# Fitting an antibody to a bacterial ParE-like toxin domain

How can a binder cover an oily surface while also accommodating the charges around it? This site on a bacterial ParE-like toxin domain-containing protein posed that problem, with aromatic and aliphatic side chains lying beside a loop bearing two glutamates.

Target sequence: MKHYTSSDFWELYWKLPIEIRELADKNYELLKENPRHPSIRLKRIEELWSARVGQNYRVIGIDAPDGIQWIWIGSHADYDKFIA

Starting antibody Fv: VH: QVQLVQSGAEVKKPGASVKVSCKASGYTSTFYVMNWVRQAPRQGLEWMGMIKTYSGYTRYAQKFKDRVTMTRDTSTSTVYMELSSLRSEDTAVYYCARKDLFSDSDEDFVYWGQGTLVTVSS VL: DIVMTQTPLSLSVTPGQPASISCRSSESLLRSNGKEYFYWYLHKPGQPPQLLIYLVSNRYSGVPDRFSGSGSGTDFTLKISRVEAEDVGVYYCMQTRFSLSTFGGGTKVEIK

Co-folded model of the target and the binder:
């Protein structure tokens, strides 16, 4: 399973606090090693993929032919707007 | 300020297809949902379906699901609604209406296109 | 699909008098987050529809305070305390749930 990131994802990523960016980087390495790592909570919601970045942040992805393209990262409150 | 500009009026024969475009201008984000709503003469507003522009996911009203296709072109900030197998009952004004996920998400269908008249006549 | 039923179909109102429009949904609109995604729109001839009320009772920016929305669950009401000439048009209720939206059949408001 391959992982890709969109330009929109990076625009949002650089607006995050440095602590959250570092945690996102760590979680990406964990995801590549073990997609089922308990801290990641990778799951499918309708057409979207979702994963955690700590307690208060989330990432959203969409299907790619051979994996997932991550298109968004942000707060849990904003994440709820995707799934409402 | 977001503005939605739709393609011009069309005259079609029964059995043909029509493809109406809706282009967003001004500030635009990829995180929005575009809806299509129509009104036939002397009838009410009728929701046809929607497309999530960030994923391409579509949902259609049961009435239209066999004849409608919605697509988007993110590079031009444009969405399309295509209605096939046209009948005289499809004569209507077709509107696009937009919801941004992260702009006051409690409000919905704030931004509307100007409408596109599609006339189906033999 | 959730069915939205509006009553009455039309109103003919003397200027300055109140008007009341009811909308009933076939299912409760209450979501697990405590919100009800229920809206009122005004459609005037030659214009796109305009948002009046969102989330049952909140007036959209620029909407006069003579407009008020209320209700919960399946029963919702739009009230106009004093109808003015500019209020003429067709009023629609609308709900959005799971990315599916439905409009009520409309209520035509005319000045007598």
């Amino acid at each position: 399973m391959k992982h890709y990131t969109s330009s929109d994802f990076w625009e949002l990523y650089w607006k995050l606090p440095i602590e959250i960016r570092e945690l996102a980087d760590k979680n990406y390495e964990l995801l590549k090693e073990n997609p089922r790592h308990p801290s990641i909570r990778l799951k499918r919601i309708e057409e979207l993929w979702s994963a955690r970045v700590g307690q208060n942040y989330r990432v959203i992805g969409i299907d790619a032919p051979d994996g997932i393209q991550w298109i968004w990262i942000g707060s849990h409150a904003d994440y709820d707007k995707f799934i409402a | 300020q977001v503005q939605l500009v739709q393609s011009g009026a069309e005259v079609k024969k029964p059995g043909a297809s029509v493809k109406v475009s809706c282009k967003a201008s001004g500030y635009t984000s990829t995180f929005y949902v575009m809806n299509w709503v129509r009104q036939a003469p002397r009838q009410g507003l009728e929701w046809m379906g929607m497309i999530k522009t960030y994923s391409g996911y579509t949902r259609y009203a049961q009435k239209f699901k066999d004849r409608v296709t919605m697509t988007r072109d993110t590079s031009t900030s444009t969405v399309y609604m295509e209605l096939s197998s046209l009948r005289s009952e499809d004569t209507a004004v077709y509107y696009c209406a937009r919801k941004d996920l992260f702009s006051d998400s409690d409000e919905d269908f704030v931004y509307w296109g100007q409408g596109t008249l599609v006339t189906v006549s033999s | 699909d959730i069915v939205m039923t509006q009553t009455p179909l039309s109103l003919s109102v003397t200027p300055g008098q109140p008007a009341s429009i009811s909308c009933r949904s076939s299912e409760s609109l209450l979501r697990s987050n405590g919100k009800e995604y229920f809206y009122w729109y005004l459609h005037k001839p030659g214009q796109p529809p305009q948002l009046l009320i969102y989330l049952v009772s909140n007036r959209y920016s620029g909407v006069p305070d003579r407009f008020s929305g209320s209700g919960s669950g399946t029963d919702f009401t739009l009230k106009i305390s004093r109808v003015e000439a500019e209020d003429v048009g067709v009023y629609y209720c609308m709900q959005t749930r799971f990315s599916l939206s439905t409009f009520g059949g409309g209520t035509k408001v005319e000045i007598k």

All structures and outcomes here were predictions drawn from modeled interfaces, not measurements. Numbering ran sequentially along each chain.

Initially, heavy-chain F31, Y54, L101 and F102 gathered around target I71, W72 and F82, while the heavy-chain loop CDR-H2 faced target E46 and E47. Each variant was made from, and compared with, the best design so far, called the parent.

## 1. Heavy-chain F102→Y + light-chain Y37→A

In CDR-H3, F102 lay against target W72, D78, K81 and F82, while Y37 in CDR-L1 made no steady contact. The calculation strongly disfavored the pair, and no reliable pose emerged. Burying a new hydroxyl may have been costly, or removing the light-chain ring may have left neighboring loops unsupported.

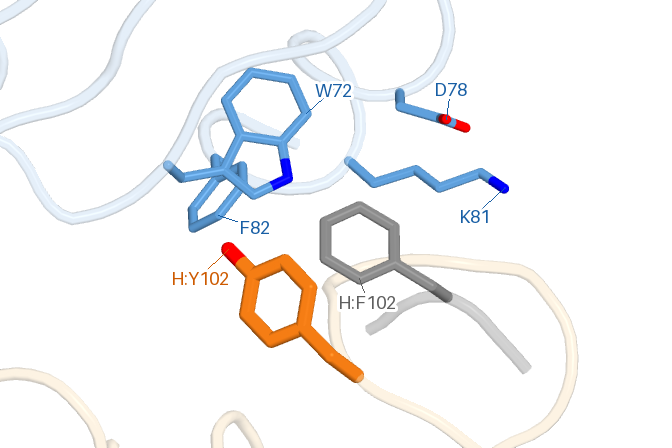
Heavy-chain F102→Y is overlaid on the parent's pose, with the old side chain gray, the new one orange, and target W72, D78, K81 and F82 blue. Dashes in these pictures mark polar contacts in a single prediction; the text counts only contacts that most of the models share.

## 2. Heavy-chain Y57→T

Y57 in CDR-H2 rested against target E47. This single mutation was heavily disfavored. The complex could not be modeled with confidence, suggesting that short, branched threonine could not replace a broad ring lying against the glutamate.

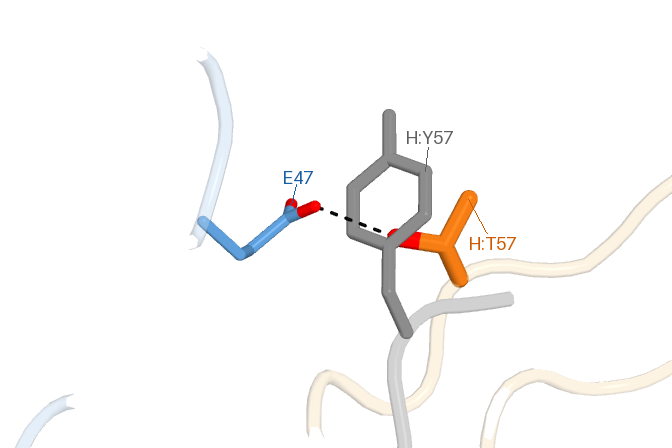
Heavy-chain Y57→T is shown beside target E47.

## 3. Heavy-chain K52→R + Y57→F

Both CDR-H2 residues met target E47, K52 through a salt bridge and Y57 through packing. The calculation favored this variant, which became the parent.

R52 now formed salt bridges with both target E46 and E47, and F57 kept the packing without a hydroxyl. Arginine's broad guanidinium group plausibly suited the neighboring carboxylates, although neither mutation was tested alone.

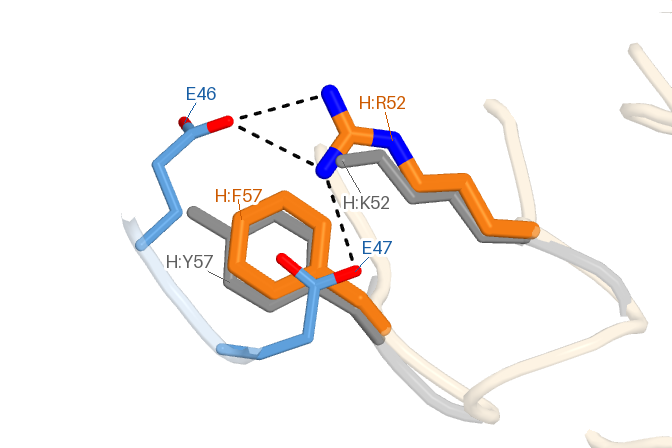
Heavy-chain K52→R + Y57→F appears with target E46 and E47.

## 4. Heavy-chain F57→Y + R59→Y

F57 touched target E47, and nearby R59 formed a salt bridge with target E46. The result was disfavored by a wide margin.

Y57 still met E47, but Y59 had no steady partner. Light-chain F98 gained contact with target E46 and F82, while heavy-chain F31, S55 and L101 each lost some packing. Removing a positive charge beside the acidic loop was a likely cost.

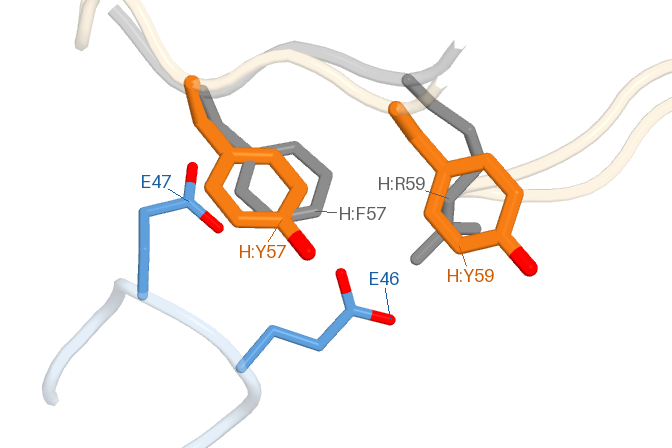
Heavy-chain F57→Y + R59→Y is drawn with target E46 and E47.

## 5. Heavy-chain F31→S + light-chain R31→Y

F31 in CDR-H1 nestled among target D8, L12, I71, W72 and F82, whereas R31 in CDR-L1 only grazed target A84. The calculation sharply disfavored these mutations. No dependable pose remained, perhaps because small, polar serine left the hydrophobic patch uncovered.

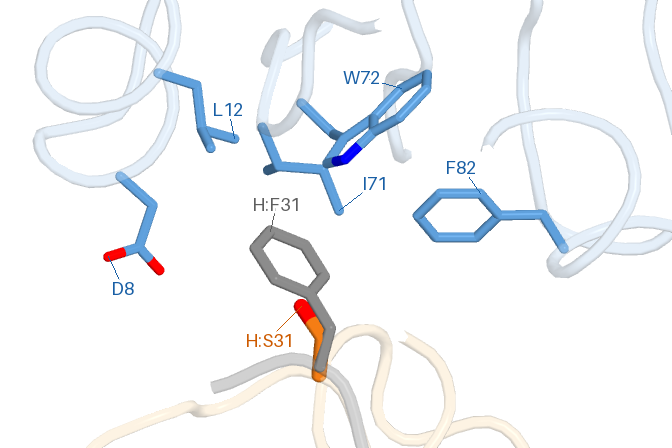
Heavy-chain F31→S is overlaid on the parent's pose near target D8, L12, I71, W72 and F82.

## 6. Heavy-chain F31→L + S55→Y

F31 covered the hydrophobic patch, and S55 in CDR-H2 hydrogen-bonded to target E47. This combination was strongly disfavored, and its placement was uncertain. Leucine may have lacked the ring's reach, or tyrosine may have crowded a space suited to serine.

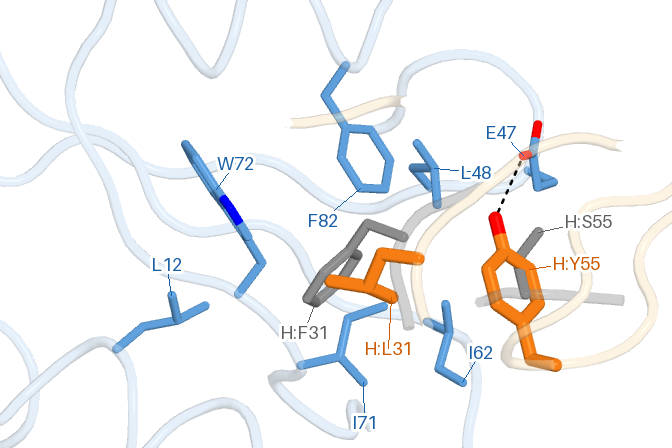
Heavy-chain F31→L + S55→Y appears near target L12, E47, I71, W72 and F82.

## 7. Heavy-chain F31→Y + L101→M

F31 shared target F82 with L101 of CDR-H3, which also touched target K81. Although conservative, the pair was heavily disfavored by the calculation. Without a trustworthy pose, the possible costs of a buried hydroxyl and a more flexible methionine could not be separated.

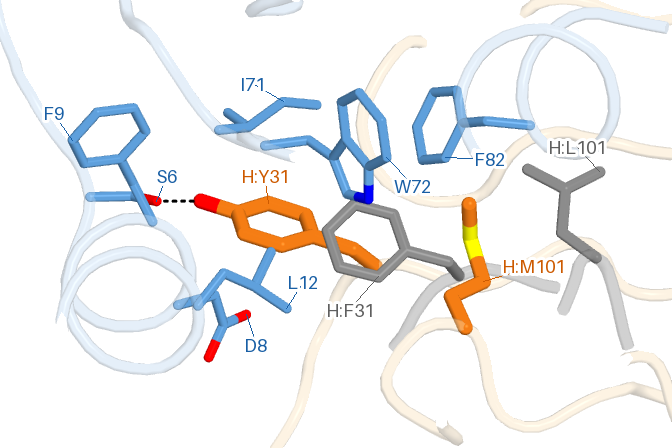
Heavy-chain F31→Y + L101→M is shown near target L12, I71, W72 and F82.

## 8. Heavy-chain R52→K + E107→P

R52 bridged target E46 and E47, while E107 in CDR-H3 had no steady target contact. The calculation disfavored the variant.

K52 reached only E47. P107 made no steady contact either, but heavy-chain F102 lost target W72, D78 and K81, and light-chain Y37, F98 and S99 engaged target A84. Proline may have reshaped CDR-H3, compounding the lost salt bridge.

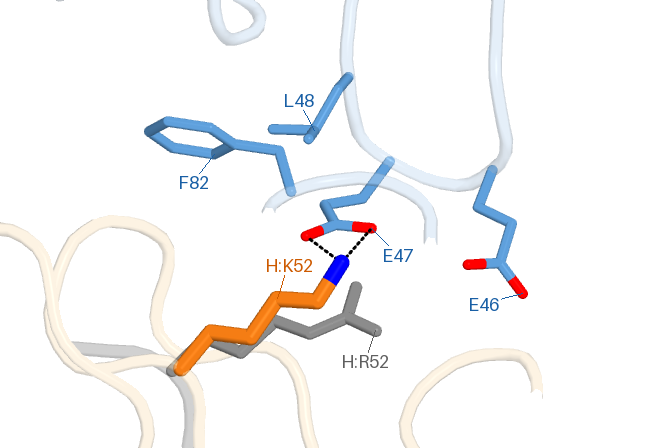
Heavy-chain R52→K is drawn with target E46, E47, L48 and F82.

## 9. Heavy-chain F57→Y + light-chain R31→N

F57 leaned on target E47, and R31 brushed target A84. Together the mutations were strongly disfavored, leaving no reliable pose. Tyrosine at 57 had supported a pose before, so suspicion fell on losing the arginine, though its faint contact offered little explanation.

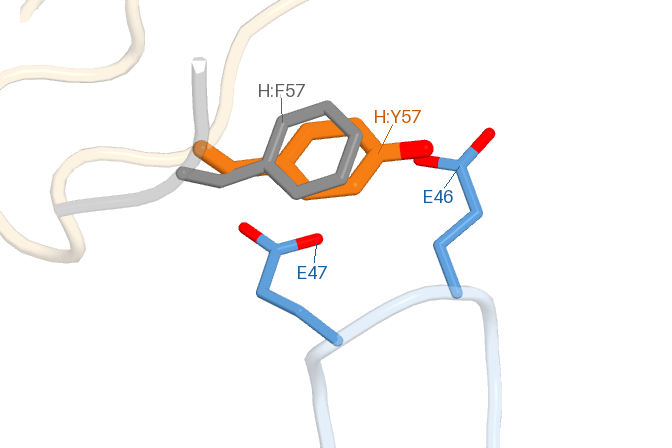
Heavy-chain F57→Y appears beside target E46 and E47.

## 10. Heavy-chain Y54→M + light-chain R31→F

Y54 in CDR-H2 lay against target I71 and F82, with R31 at the edge of target A84. The calculation disfavored this pair by a large margin and could not settle on a pose. Methionine may have replaced the flat ring poorly, but the light-chain mutation could also have contributed.

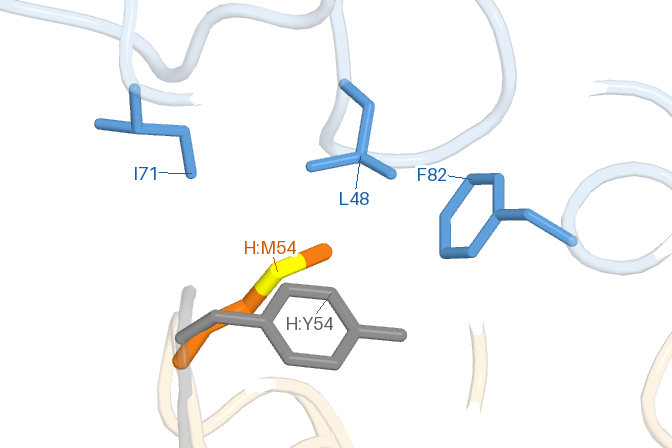
Heavy-chain Y54→M is shown with target L48, I71 and F82.

## 11. Heavy-chain R52→K + S55→N

R52 paired with both target glutamates, and S55 hydrogen-bonded to E47. The variant was sharply disfavored, with no convincing pose. Since lysine had been compatible with a pose earlier, the bulkier asparagine may have fitted badly against the acidic loop.

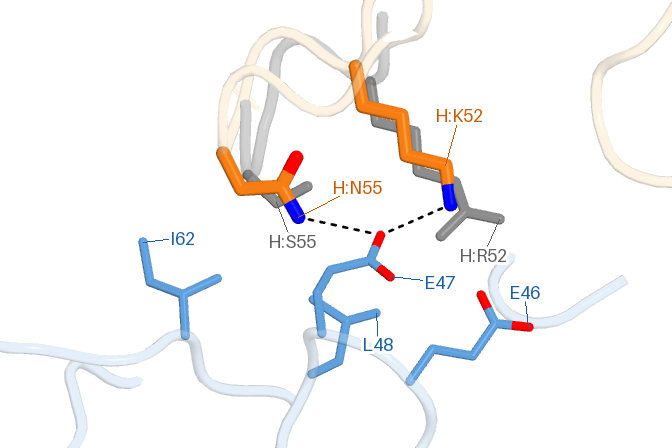
Heavy-chain R52→K + S55→N appears with target E46, E47, L48 and I62.

## 12. Heavy-chain S55→G + F57→G

Both side chains contacted target E47. Their removal was heavily disfavored by the calculation, and the antibody could not be placed reliably. The glycines probably sacrificed hydrogen bonding and packing while loosening CDR-H2.

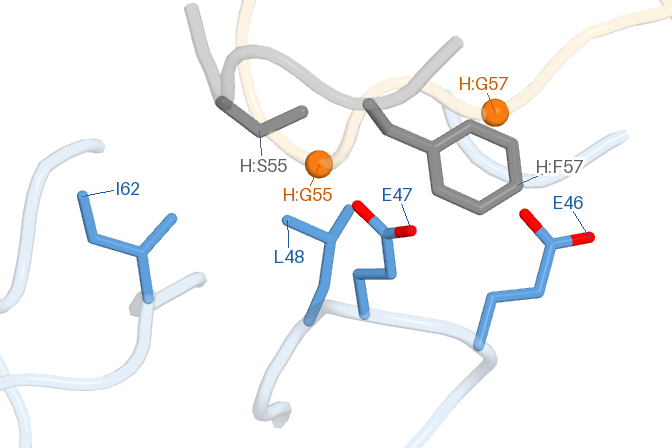
Heavy-chain S55→G + F57→G is drawn with target E46, E47, L48 and I62.

## 13. Heavy-chain F57→G + F102→W

F57 met target E47, while F102 met target W72, D78, K81 and F82. The calculation strongly disfavored the combination and gave no dependable pose. Losing the ring at 57 might have sufficed, as in variant 2, so tryptophan's fit remained unresolved.

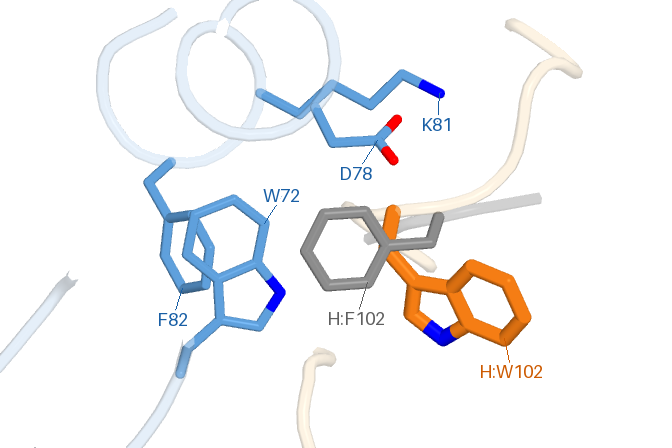
Heavy-chain F102→W is overlaid on the parent's pose near target W72, D78, K81 and F82.

## 14. Heavy-chain F31→Y + F57→Y

F31 occupied the hydrophobic patch, and F57 flanked target E47. Adding a hydroxyl to each was disfavored.

Y31 kept target L12, W72 and F82 and hydrogen-bonded to the backbone of I71, but no longer packed against D8 or I71. Y57 stayed against E47. The new bond may not have repaid the lost packing and the cost of stripping water from the hydroxyls.

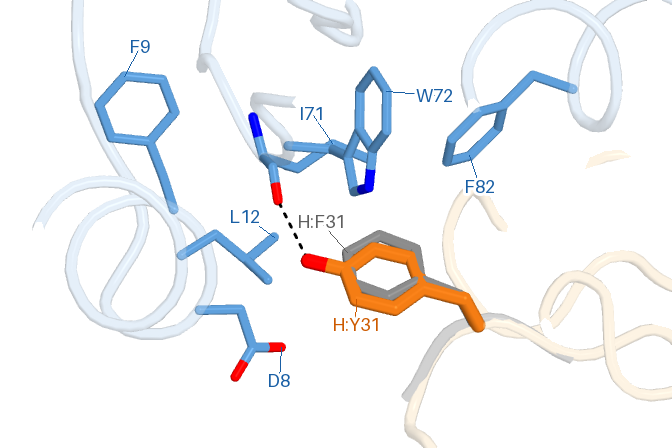
Heavy-chain F31→Y is shown among target D8, L12, I71, W72 and F82.

## 15. Heavy-chain F57→Y + S103→G

F57 rested on target E47, and S103 in CDR-H3 scarcely reached target K81. The calculation disfavored this variant.

Y57 retained its contact, and the G103 backbone hydrogen-bonded to K81. However, heavy-chain F102 lost target D78, K81 and F82, suggesting that glycine let the loop shift at its neighbor's expense.

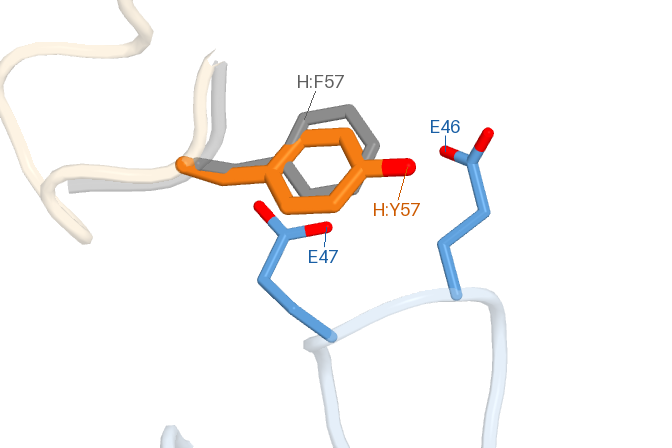
Heavy-chain F57→Y is drawn near target E46 and E47.

## 16. Heavy-chain D108→L + F109→S

Neither CDR-H3 residue made steady contact with the target. The pair was favored by the calculation and carried forward into the parent.

The new side chains also lacked steady contacts, and heavy-chain L101 lost its packing against target K81. The contacts did not explain the gain, although an effect on loop shape was possible.

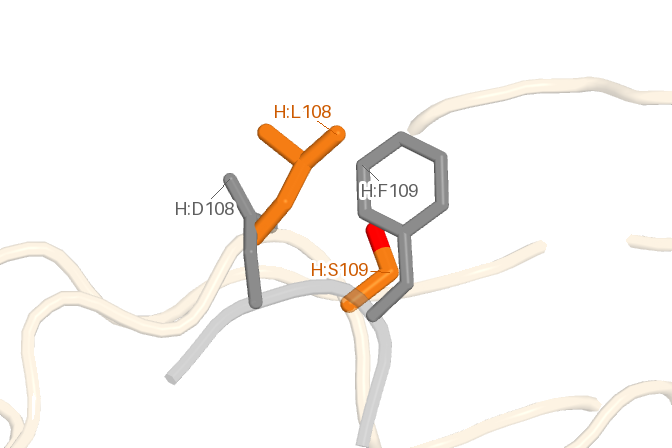
Heavy-chain D108→L + F109→S is shown with no target residue close enough to draw.

## 17. Light-chain T96→S

T96 in CDR-L3 had no steady partner on the target. The calculation favored this mutation, making the variant the new parent.

S96 gained no partner itself, but light-chain R31 now packed against target A84 and hydrogen-bonded to its backbone. Removing a methyl group may have let the light-chain loops settle closer.

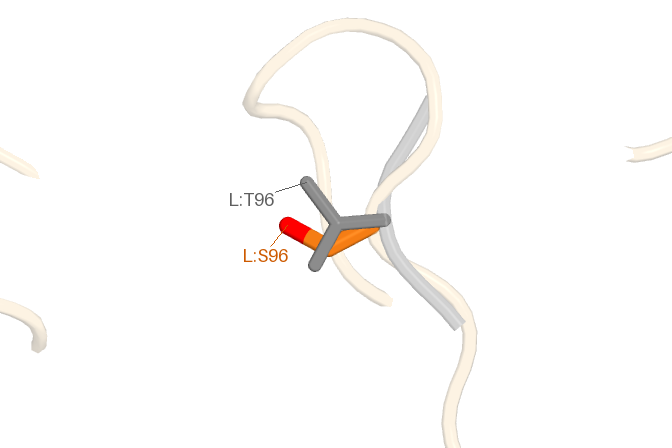
Light-chain T96→S appears with no target residue near enough to draw.

## 18. Heavy-chain Y32→L + R52→W

Y32 in CDR-H1 lacked steady target contact, whereas R52 bridged target E46 and E47. The variant was strongly disfavored and yielded no reliable pose. Bulky, neutral tryptophan could not supply those salt bridges, a likely cost, though Y32 may also have supported its own loop.

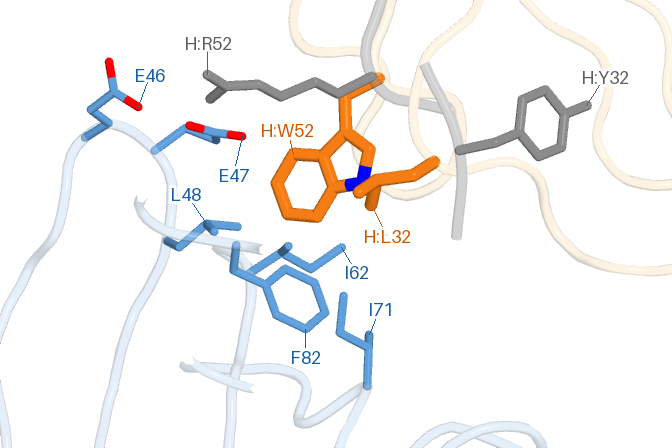
Heavy-chain Y32→L + R52→W is overlaid on the parent's pose near target E46, E47, I71 and F82.

## What the predictions favored

Variant 17 was the best overall, carrying heavy-chain K52→R + Y57→F + D108→L + F109→S and light-chain T96→S. The calculation strongly favored it over the starting design and modeled its interface with confidence.

Final sequence: VH: QVQLVQSGAEVKKPGASVKVSCKASGYTSTFYVMNWVRQAPRQGLEWMGMIRTYSGFTRYAQKFKDRVTMTRDTSTSTVYMELSSLRSEDTAVYYCARKDLFSDSDELSVYWGQGTLVTVSS VL: DIVMTQTPLSLSVTPGQPASISCRSSESLLRSNGKEYFYWYLHKPGQPPQLLIYLVSNRYSGVPDRFSGSGSGTDFTLKISRVEAEDVGVYYCMQSRFSLSTFGGGTKVEIK

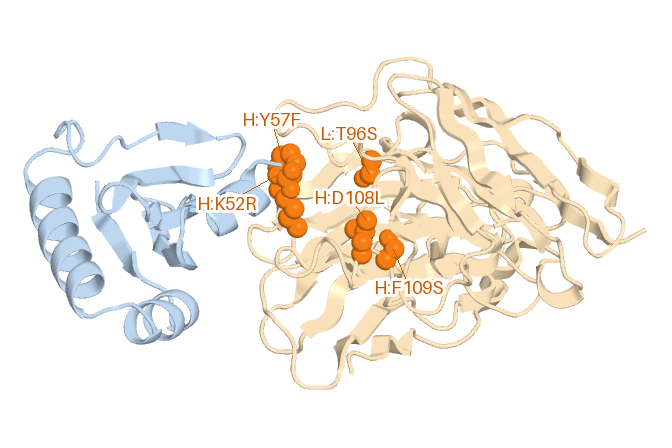
The final complex is shown with the target pale blue, the binder pale orange, and side chains differing from the start as orange spheres.

Over the hydrophobic patch, the predictions favored rings at heavy-chain F31, Y54 and F102, with aliphatic L101 alongside, together covering target L12, L48, I71, W72 and F82. At the acidic loop they favored positive heavy-chain R52 and R59, a small hydrogen-bonding S55, and an F57 ring against target E47. At the edges, heavy-chain T30 hydrogen-bonded to target D8, and light-chain R31 to the backbone of target A84. Residues in CDR-H3 and CDR-L3 without steady target contact also offered predicted gains.

The changes to avoid, mostly inferred from paired mutations, were removing those positive charges, shrinking the contact rings, adding hydroxyls to the phenylalanines, enlarging heavy-chain S55, and placing glycine or proline in the heavy-chain contact loops.